Mutating a minibinder against a cytochrome c domain

The target was a cytochrome c domain-containing protein from Pseudomonadota: MKMKIVAAALLMTASLAAYAEEPEQLAKSKSCFACHAMAKKLVGPSFKDVAAKYKNDKGAEDKLILKVLQGGSGVWGAVPMPPNQVTDAEAHQLVRWVLAQK

The starting binder had 90 residues: NPLARSLLQFINAHIQFLEEVIEAEENGEEDYDDEDLDLMYPNLQMYITERFSRLFGGEKKDELKEREIKTARDALDFLLEAKEIVEKQL

Predicted structure:
Amino acid sequence: MKMKIVAAALLMTASLAAYAEEPEQLAKSKSCFACHAMAKKLVGPSFKDVAAKYKNDKGAEDKLILKVLQGGSGVWGAVPMPPNQVTDAEAHQLVRWVLAQK
Amino acid sequence: NPLARSLLQFINAHIQFLEEVIEAEENGEEDYDDEDLDLMYPNLQMYITERFSRLFGGEKKDELKEREIKTARDALDFLLEAKEIVEKQL
């Protein structure tokens, strides 16, 4: 009984860790680097520039999640960011990672 | 077709960007980080290929073959081929 409970707890902890894909690898798998780099502008803004723009915006996470899911336009130039094929959880993970860039 | 129009906008923006990269390279300028471009090229091909699959289905996907993209010229050639195919849908 006690050993089975401990093993189940360890499995659940390991499962939670296994859900934590590295955000940079997630961004690669979703083709984010076709337009974005970490520090320098390509077709789209660098992730550092995005983080700097929104650093004092308490609503930034929600705004950027919507842009990732539905696409965005007009903030950075004429070329819109197209909708991305990500789940809600993936969009949260990506946006939090972007906003943490310094 | 909104997907085709959106994809064409994406392609044209990248063609313009790559022409700037090529010009900078020919002039000996270090305007672009090689590490950023080396990451961008495979992401660019993955983006285009995925959209082709949705827009055209499996049969037309084969008209734009995957290739190794190592230079801005390689990427430009890939995008020009993709552009020609997409424009037939407009």
């Amino acid at each position: 009984m006690k050993m089975k409970i401990v093993a189940a707890a360890l499995l659940m902890t390991a499962s939670l860790a296994a859900y934590a894909e590295e955000p940079e690898q997630l961004a690669k798998s979703k083709s984010c680097f076709a337009c974005h780099a970490m520090a320098k502008k390509l077709v789209g803004p660098s992730f550092k520039d995005v983080a700097a723009k929104y650093k004092n915006d308490k609503g930034a996470e929600d705004k950027l999640i919507l842009k990732v899911l539905q696409g965005g336009s007009g903030v950075w130039g004429a070329v819109p960011m197209p909708p991305n094929q990500v789940t809600d959880a993936e969009a949260h993970q990506l946006v939090r990672w972007v906003l943490a860039q310094k | 077709n909104p997907l085709a129009r959106s994809l064409l906008q994406f392609i044209n923006a990248h063609i313009q960007f790559l022409e700037e990269v090529i010009e900078a390279e020919e002039n000996g300028e270090e305007d672009y980080d090689d590490e950023d471009l080396d990451l961008m090229y495979p992401n660019l091909q993955m983006y285009i290929t995925e959209r082709f699959s949705r827009l055209f289905g499996g049969e037309k996907k084969d008209e734009l073959k995957e290739r190794e993209i190592k230079t801005a010229r390689d990427a430009l050639d890939f995008l020009l081929e993709a552009k020609e195919i997409v424009e037939k849908q407009l």

The site comprised a helical stretch of the target from Ala27 to Cys35, the following loop through Val43, and another loop from Val79 to Gln85. The binder met it mainly through its first and second helices. Nothing was tested at the bench, so all structures and effects on binding here are computed predictions.

The first design mutated binder alanine 13 to leucine, where the first helix rested on target Val79. It was predicted to be harmless but no help, and was not kept. Leucine lay against the same valine, so its extra bulk apparently added little.

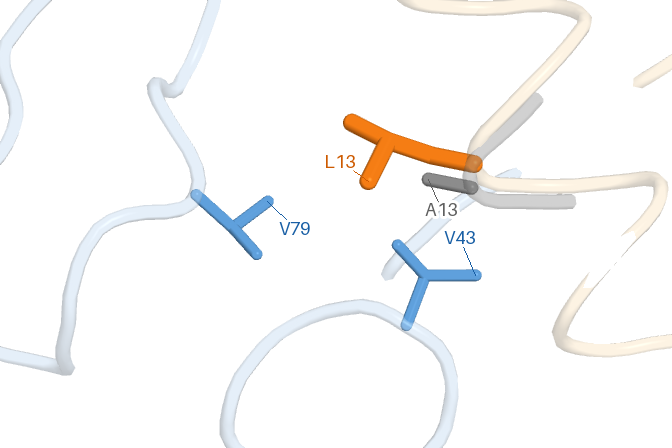
Alanine 13 to leucine, with the old side chain gray, the new one orange, and target Val43 and Val79 blue. These views use one predicted model apiece and draw its polar contacts as dashes; the text goes by what most predictions agree on, which may be fewer bonds.

Next came arginine 54 to glutamine, at a second-helix position lying against target Gln85. Superior by the score, this design became the running best. The new amide hydrogen-bonded to Gln85, probably a better polar match than the long, charged arginine.

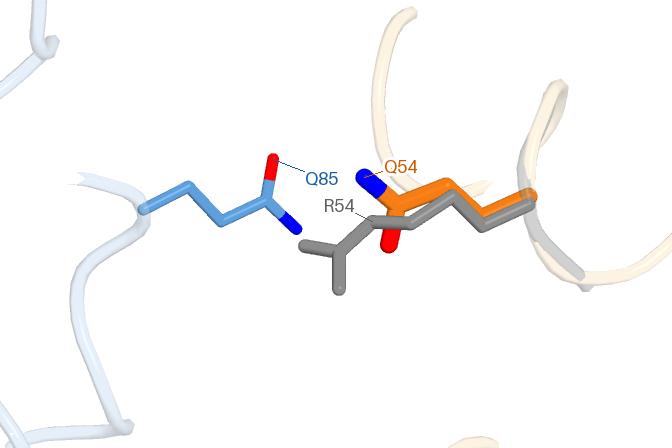
Arginine 54 to glutamine, beside target Gln85.

Binder His14 hydrogen-bonded to the backbone of target Ala34 and touched Val43. Mutating histidine 14 to asparagine was predicted to be harmful. The shorter side chain only grazed the target, apparently unable to reach its backbone partner.

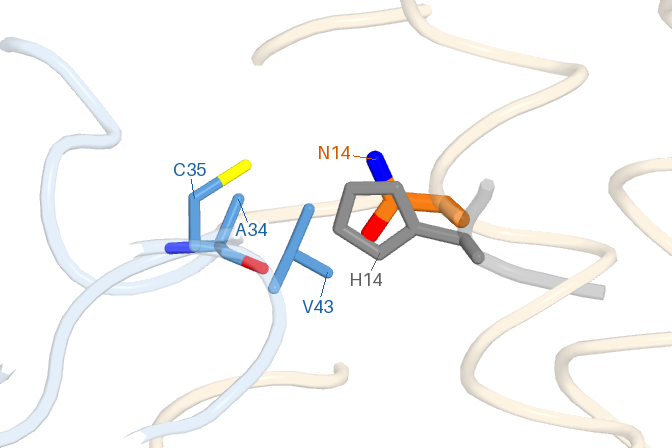
Histidine 14 to asparagine, near target Ala34, Cys35 and Val43.

Leucine 44 to isoleucine reshaped a second-helix residue that just brushed target Ala34. The design was level by the score and was set aside. Isoleucine and binder Phe10 both settled against Ala34, without evident benefit.

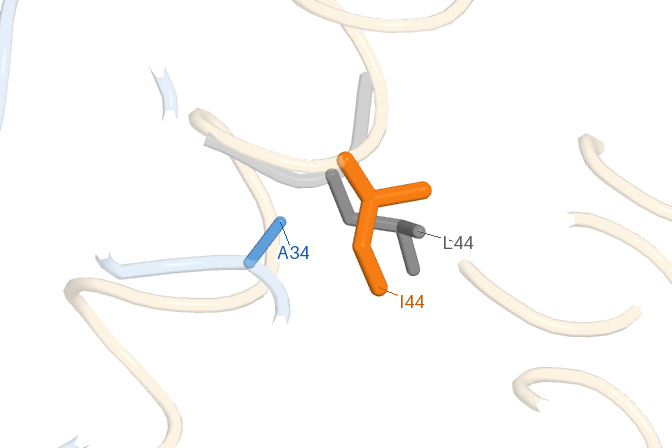
Leucine 44 to isoleucine, beside target Ala34.

Methionine 46 to leucine altered a side chain resting on target Ser29 and Ser31. The prediction was neutral, leaving the running best unchanged. Leucine scarcely reached either serine, suggesting that those contacts mattered little.

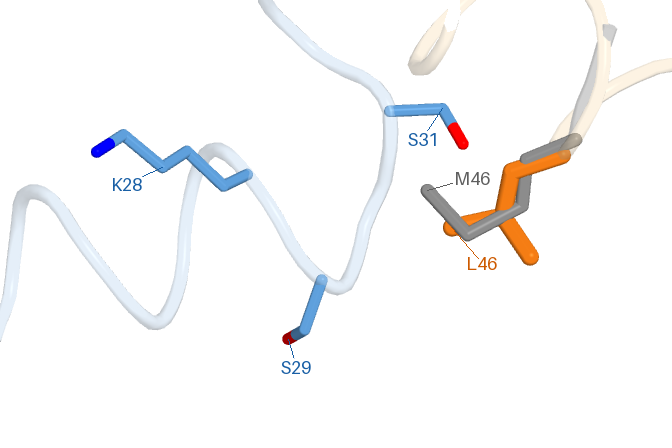
Methionine 46 to leucine, near target Lys28, Ser29 and Ser31.

Leucine 44 to phenylalanine revisited the glancing contact with target Ala34. This design was inferior by the score. The ring met Ala34 as isoleucine had, so its greater bulk may have been awkward to accommodate.

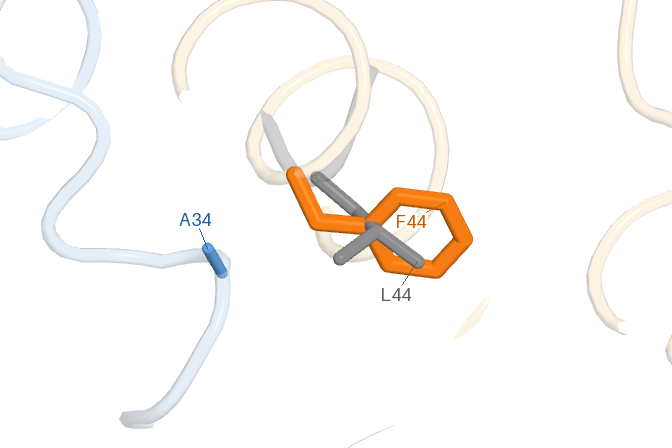
Leucine 44 to phenylalanine, beside target Ala34.

Another design paired leucine 44 to isoleucine, beside target Ala34, with phenylalanine 52 to histidine, at a second-helix position lacking any lasting target contact. The pair was predicted to be helpful, and both were carried forward. Binder Ile44 and Phe10 again met Ala34, while His52 stayed off the interface. Since isoleucine alone had been neutral, histidine probably contributed, though the contacts did not show how.

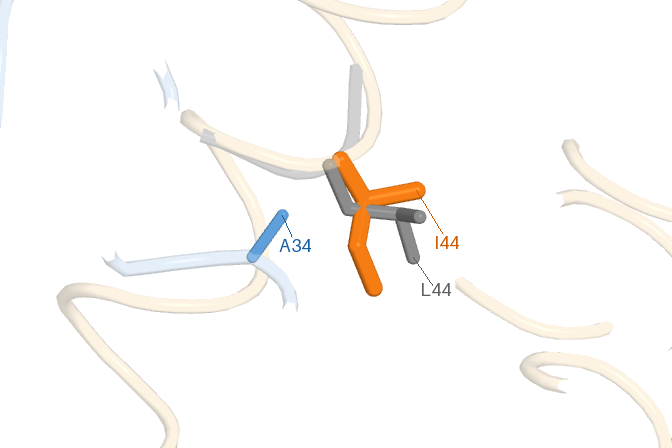
Leucine 44 to isoleucine in the paired design, with target Ala34.

Aspartate 36 to glutamine removed a negative charge where the second helix touched target Ala37. The design was far inferior by the score. Glutamine still touched Ala37, leaving the drop unexplained, although aspartate's charge or short length may have mattered.

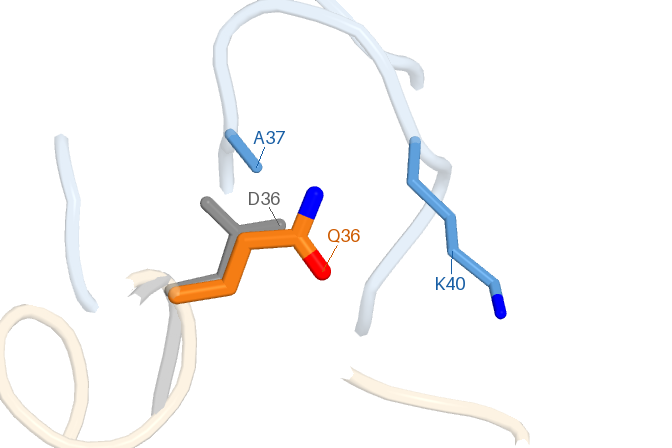
Aspartate 36 to glutamine, near target Ala37 and Lys40.

Binder Tyr47 lay against target Ser31 and Pro82. Changing tyrosine 47 to serine was predicted to be very harmful. Serine only skimmed Ser31, and binder Gln54 lost its hydrogen bond to target Gln85. A ring was probably needed to span the target's helical stretch and proline-rich loop.

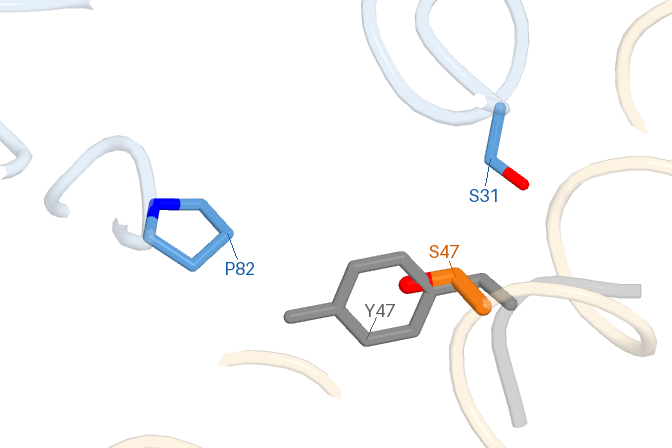
Tyrosine 47 to serine, with target Ser31 and Pro82.

In the first helix, glutamine 9 to aspartate replaced a residue that grazed target Pro80. The score hardly moved, and the mutation was dropped. Aspartate made no persistent contact, consistent with a peripheral position.

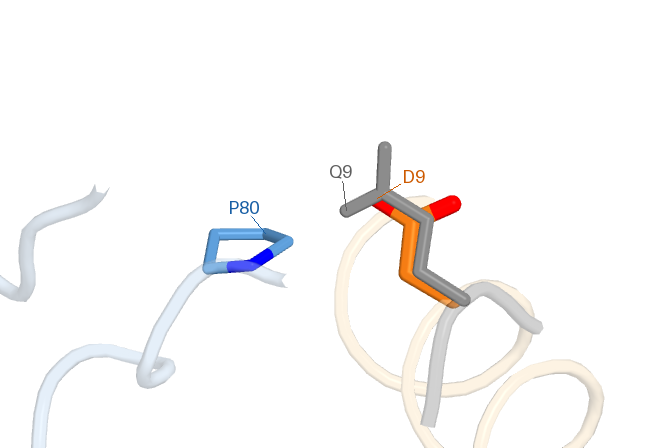
Glutamine 9 to aspartate, near target Pro80.

One design combined phenylalanine 10 to tyrosine, tyrosine 32 to phenylalanine, arginine 51 to leucine and glutamine 54 to leucine. Binder Phe10 had touched target Ala34, the loop residue Tyr32 had touched target Leu42, and the other two had met target Gln85. The result was far inferior by the score. Binder Tyr10 shifted to the proline-rich loop and hydrogen-bonded to the backbone of target Pro80, while binder Phe32 lost contact. The leucines lay on target Pro82 and Gln85, without the former hydrogen bond. No single mutation could be blamed.

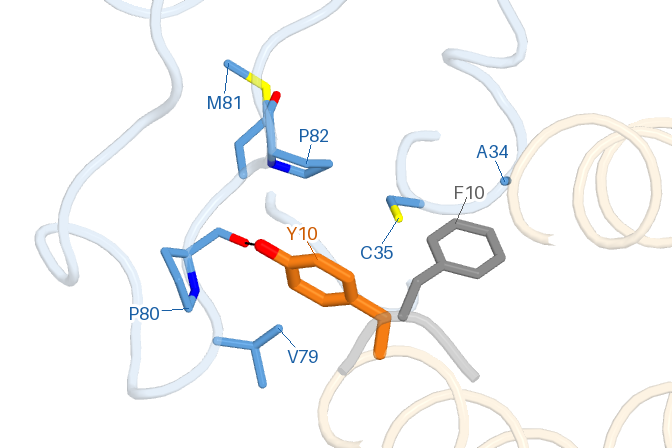
Phenylalanine 10 to tyrosine, with target Ala34, Cys35 and Val79 through Pro82.

Methionine 40 to glutamine put an amide where the second helix covered target Ala34 and Leu42. It was predicted to be harmful. Glutamine kept both contacts and added a hydrogen bond to the Ala34 backbone, which perhaps did not repay the cost of stripping water from a polar group.

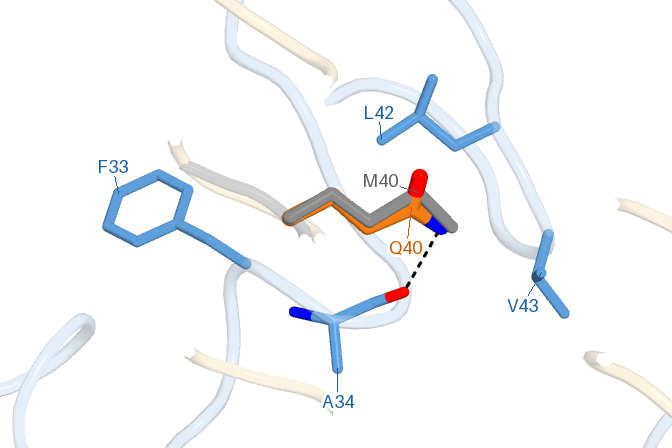
Methionine 40 to glutamine, among target Phe33, Ala34, Leu42 and Val43.

Phenylalanine 10 to tyrosine was then coupled with methionine 40 to isoleucine. Both old residues touched target Ala34, and methionine also reached Leu42. By the score, this design was greatly inferior. Tyrosine again bonded to the backbone of target Pro80, and isoleucine retained only Leu42. Their joint withdrawal from Ala34 may have caused the decline.

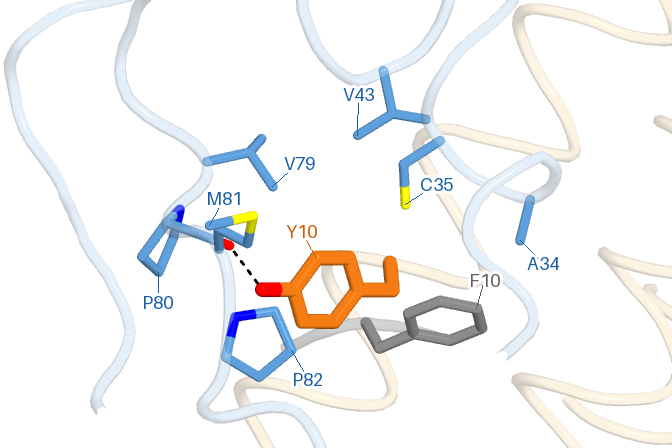
Phenylalanine 10 to tyrosine, near target Ala34, Val43, Val79, Pro80 and Pro82.

Tyrosine 47 to histidine changed the ring between target Ser31 and Pro82. Predicted to be helpful, it joined the running best. Histidine kept the Pro82 contact and made a backbone hydrogen bond with Ser31, while binder Arg51 bonded to the backbone of target Pro83. Unlike serine, this ring probably preserved the bridge while letting the helix sit more comfortably.

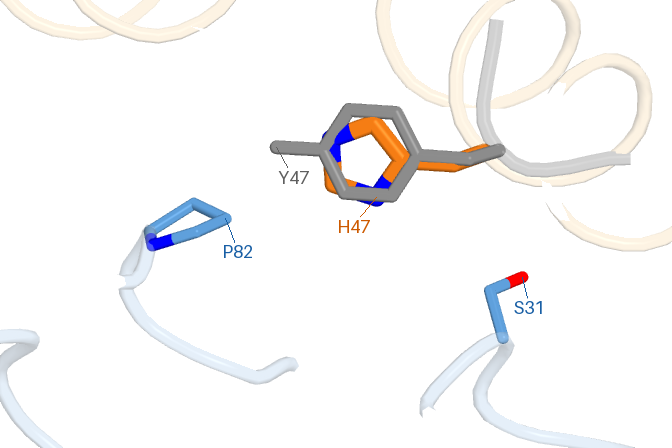
Tyrosine 47 to histidine, with target Ser31 and Pro82.

Serine 6 to methionine, phenylalanine 10 to tyrosine, phenylalanine 17 to isoleucine and arginine 51 to methionine came together. On the target, the old residues had respectively brushed Pro82 and Pro83, touched Ala34, covered Leu42 and Val43, and engaged Pro83 and Gln85. The set was predicted to be strongly harmful. Tyrosine again moved to Pro80, isoleucine lost Val43, and binder Met51 left the interface. Binder His14 and His47 also lost their hydrogen bonds, so several losses may have added up.

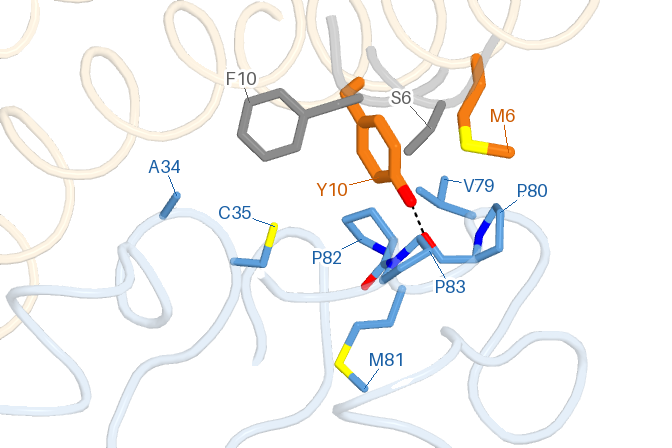
Phenylalanine 10 to tyrosine and serine 6 to methionine, with target Ala34, Cys35 and Val79 through Pro83.

The next design made the mutations histidine 14 to glutamate, phenylalanine 17 to tyrosine, aspartate 36 to glutamate and methionine 46 to phenylalanine. Between them, the originals contacted target Ala34, Val43, Leu42, Ala37 and Ser29. It was far inferior by the score. The binder could not be placed reliably, so no contacts were available to explain why.

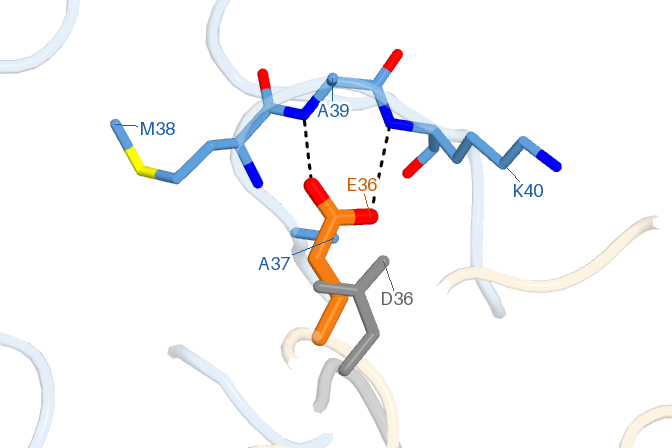
Aspartate 36 to glutamate, near target Ala37 through Lys40.

Alanine 13 to leucine, phenylalanine 17 to tyrosine, aspartate 36 to serine and asparagine 43 to threonine followed. The first three positions lay on target Val79, Leu42 with Val43, and Ala37, while binder Asn43 hydrogen-bonded to the backbone of target Phe33. The combination was predicted to be very harmful. Leucine and tyrosine preserved their positions' contacts, but serine hardly reached Ala37 and threonine lacked the backbone bond. Those losses were plausible causes, though neither was isolated.

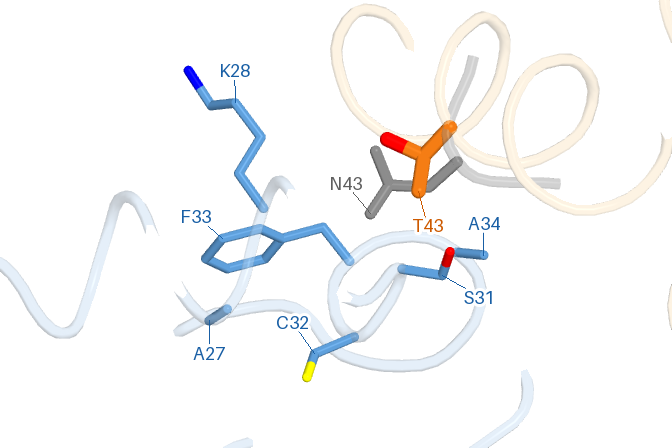
Asparagine 43 to threonine, with target Lys28 and Ser31 through Ala34.

Another set comprised glutamine 9 to methionine, aspartate 31 to glutamate, tyrosine 32 to glycine and leucine 39 to glutamate. The glutamine had skimmed target Pro80, the two loop residues had engaged target Lys40 and Leu42, and the leucine had rested on target Lys28 and Phe33. The design was much inferior by the score, and its placement was uncertain. Glycine may have loosened the loop, or a charge may have been unwelcome beside Phe33.

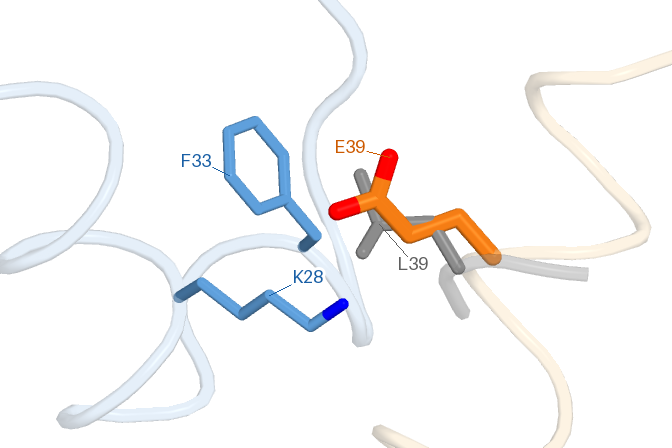
Leucine 39 to glutamate, beside target Lys28 and Phe33.

Serine 6 to histidine, aspartate 31 to proline, methionine 46 to leucine and histidine 47 to phenylalanine were also combined. On the target, the old residues had respectively brushed Pro82 and Pro83, made a backbone hydrogen bond with Lys40, touched Ser29, and bridged Ser31 and Pro82. This design was superior by the score and was kept. Binder His6 reached Pro83, Pro31 gave up the Lys40 bond, and Leu46 stayed on Ser29. The new phenylalanine retained its position's backbone bond and lay against both Ser31 and Pro82, while binder Asn43 gained a bond to the backbone of target Lys28. Closer packing may have helped, but the credit belonged to the group.

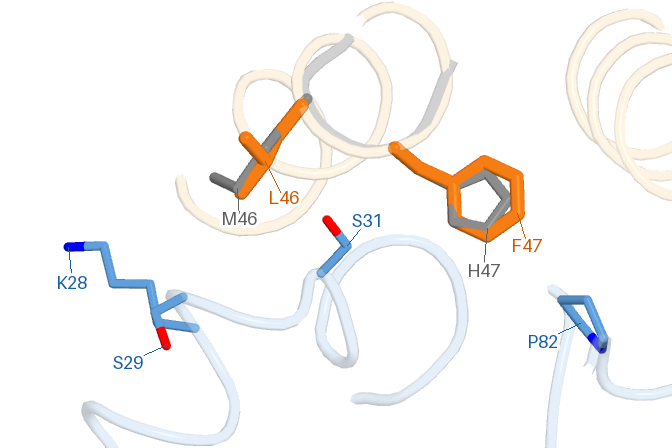
Histidine 47 to phenylalanine and methionine 46 to leucine, with target Lys28, Ser29, Ser31 and Pro82.

That design was the best overall, far superior to the start by the score. It carried His6, Pro31, Ile44, Leu46, Phe47, His52 and Gln54: NPLARHLLQFINAHIQFLEEVIEAEENGEEPYDDEDLDLMYPNIQLFITERHSQLFGGEKKDELKEREIKTARDALDFLLEAKEIVEKQL

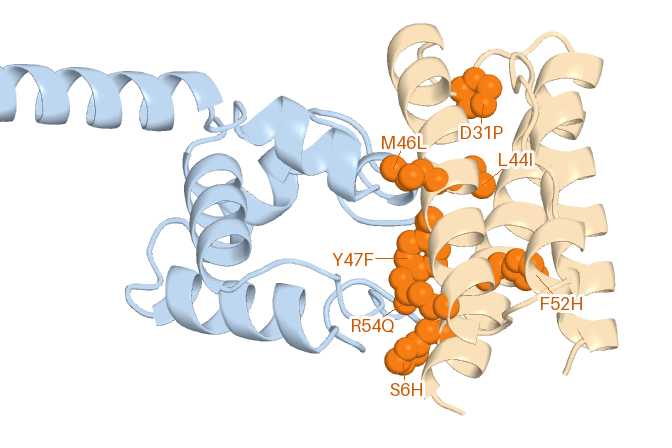
The final complex, with the target pale blue, the binder pale orange, and side chains differing from the start as orange spheres.

The predictions favored a binder that surrounded target Ala34 with nonpolar side chains at positions 10, 40 and 44, flanked by binder Phe17 on target Leu42 and Val43, and binder Leu39 on target Phe33. They also favored binder His14 and Asn43 for reaching the target backbone, aspartate at 36, an aromatic ring at 47 between target Ser31 and Pro82, and glutamine at 54 opposite target Gln85. Binder positions 9, 13 and 46 tolerated the single mutations tried.

The predictions argued against shortening the side chain at 14, removing the ring at 47, placing phenylalanine at 44, or introducing glutamine at 36 or 40. Tyrosine at 10 appeared only in far inferior designs, though never alone. As position 40 showed, an added hydrogen bond did not by itself improve predicted binding.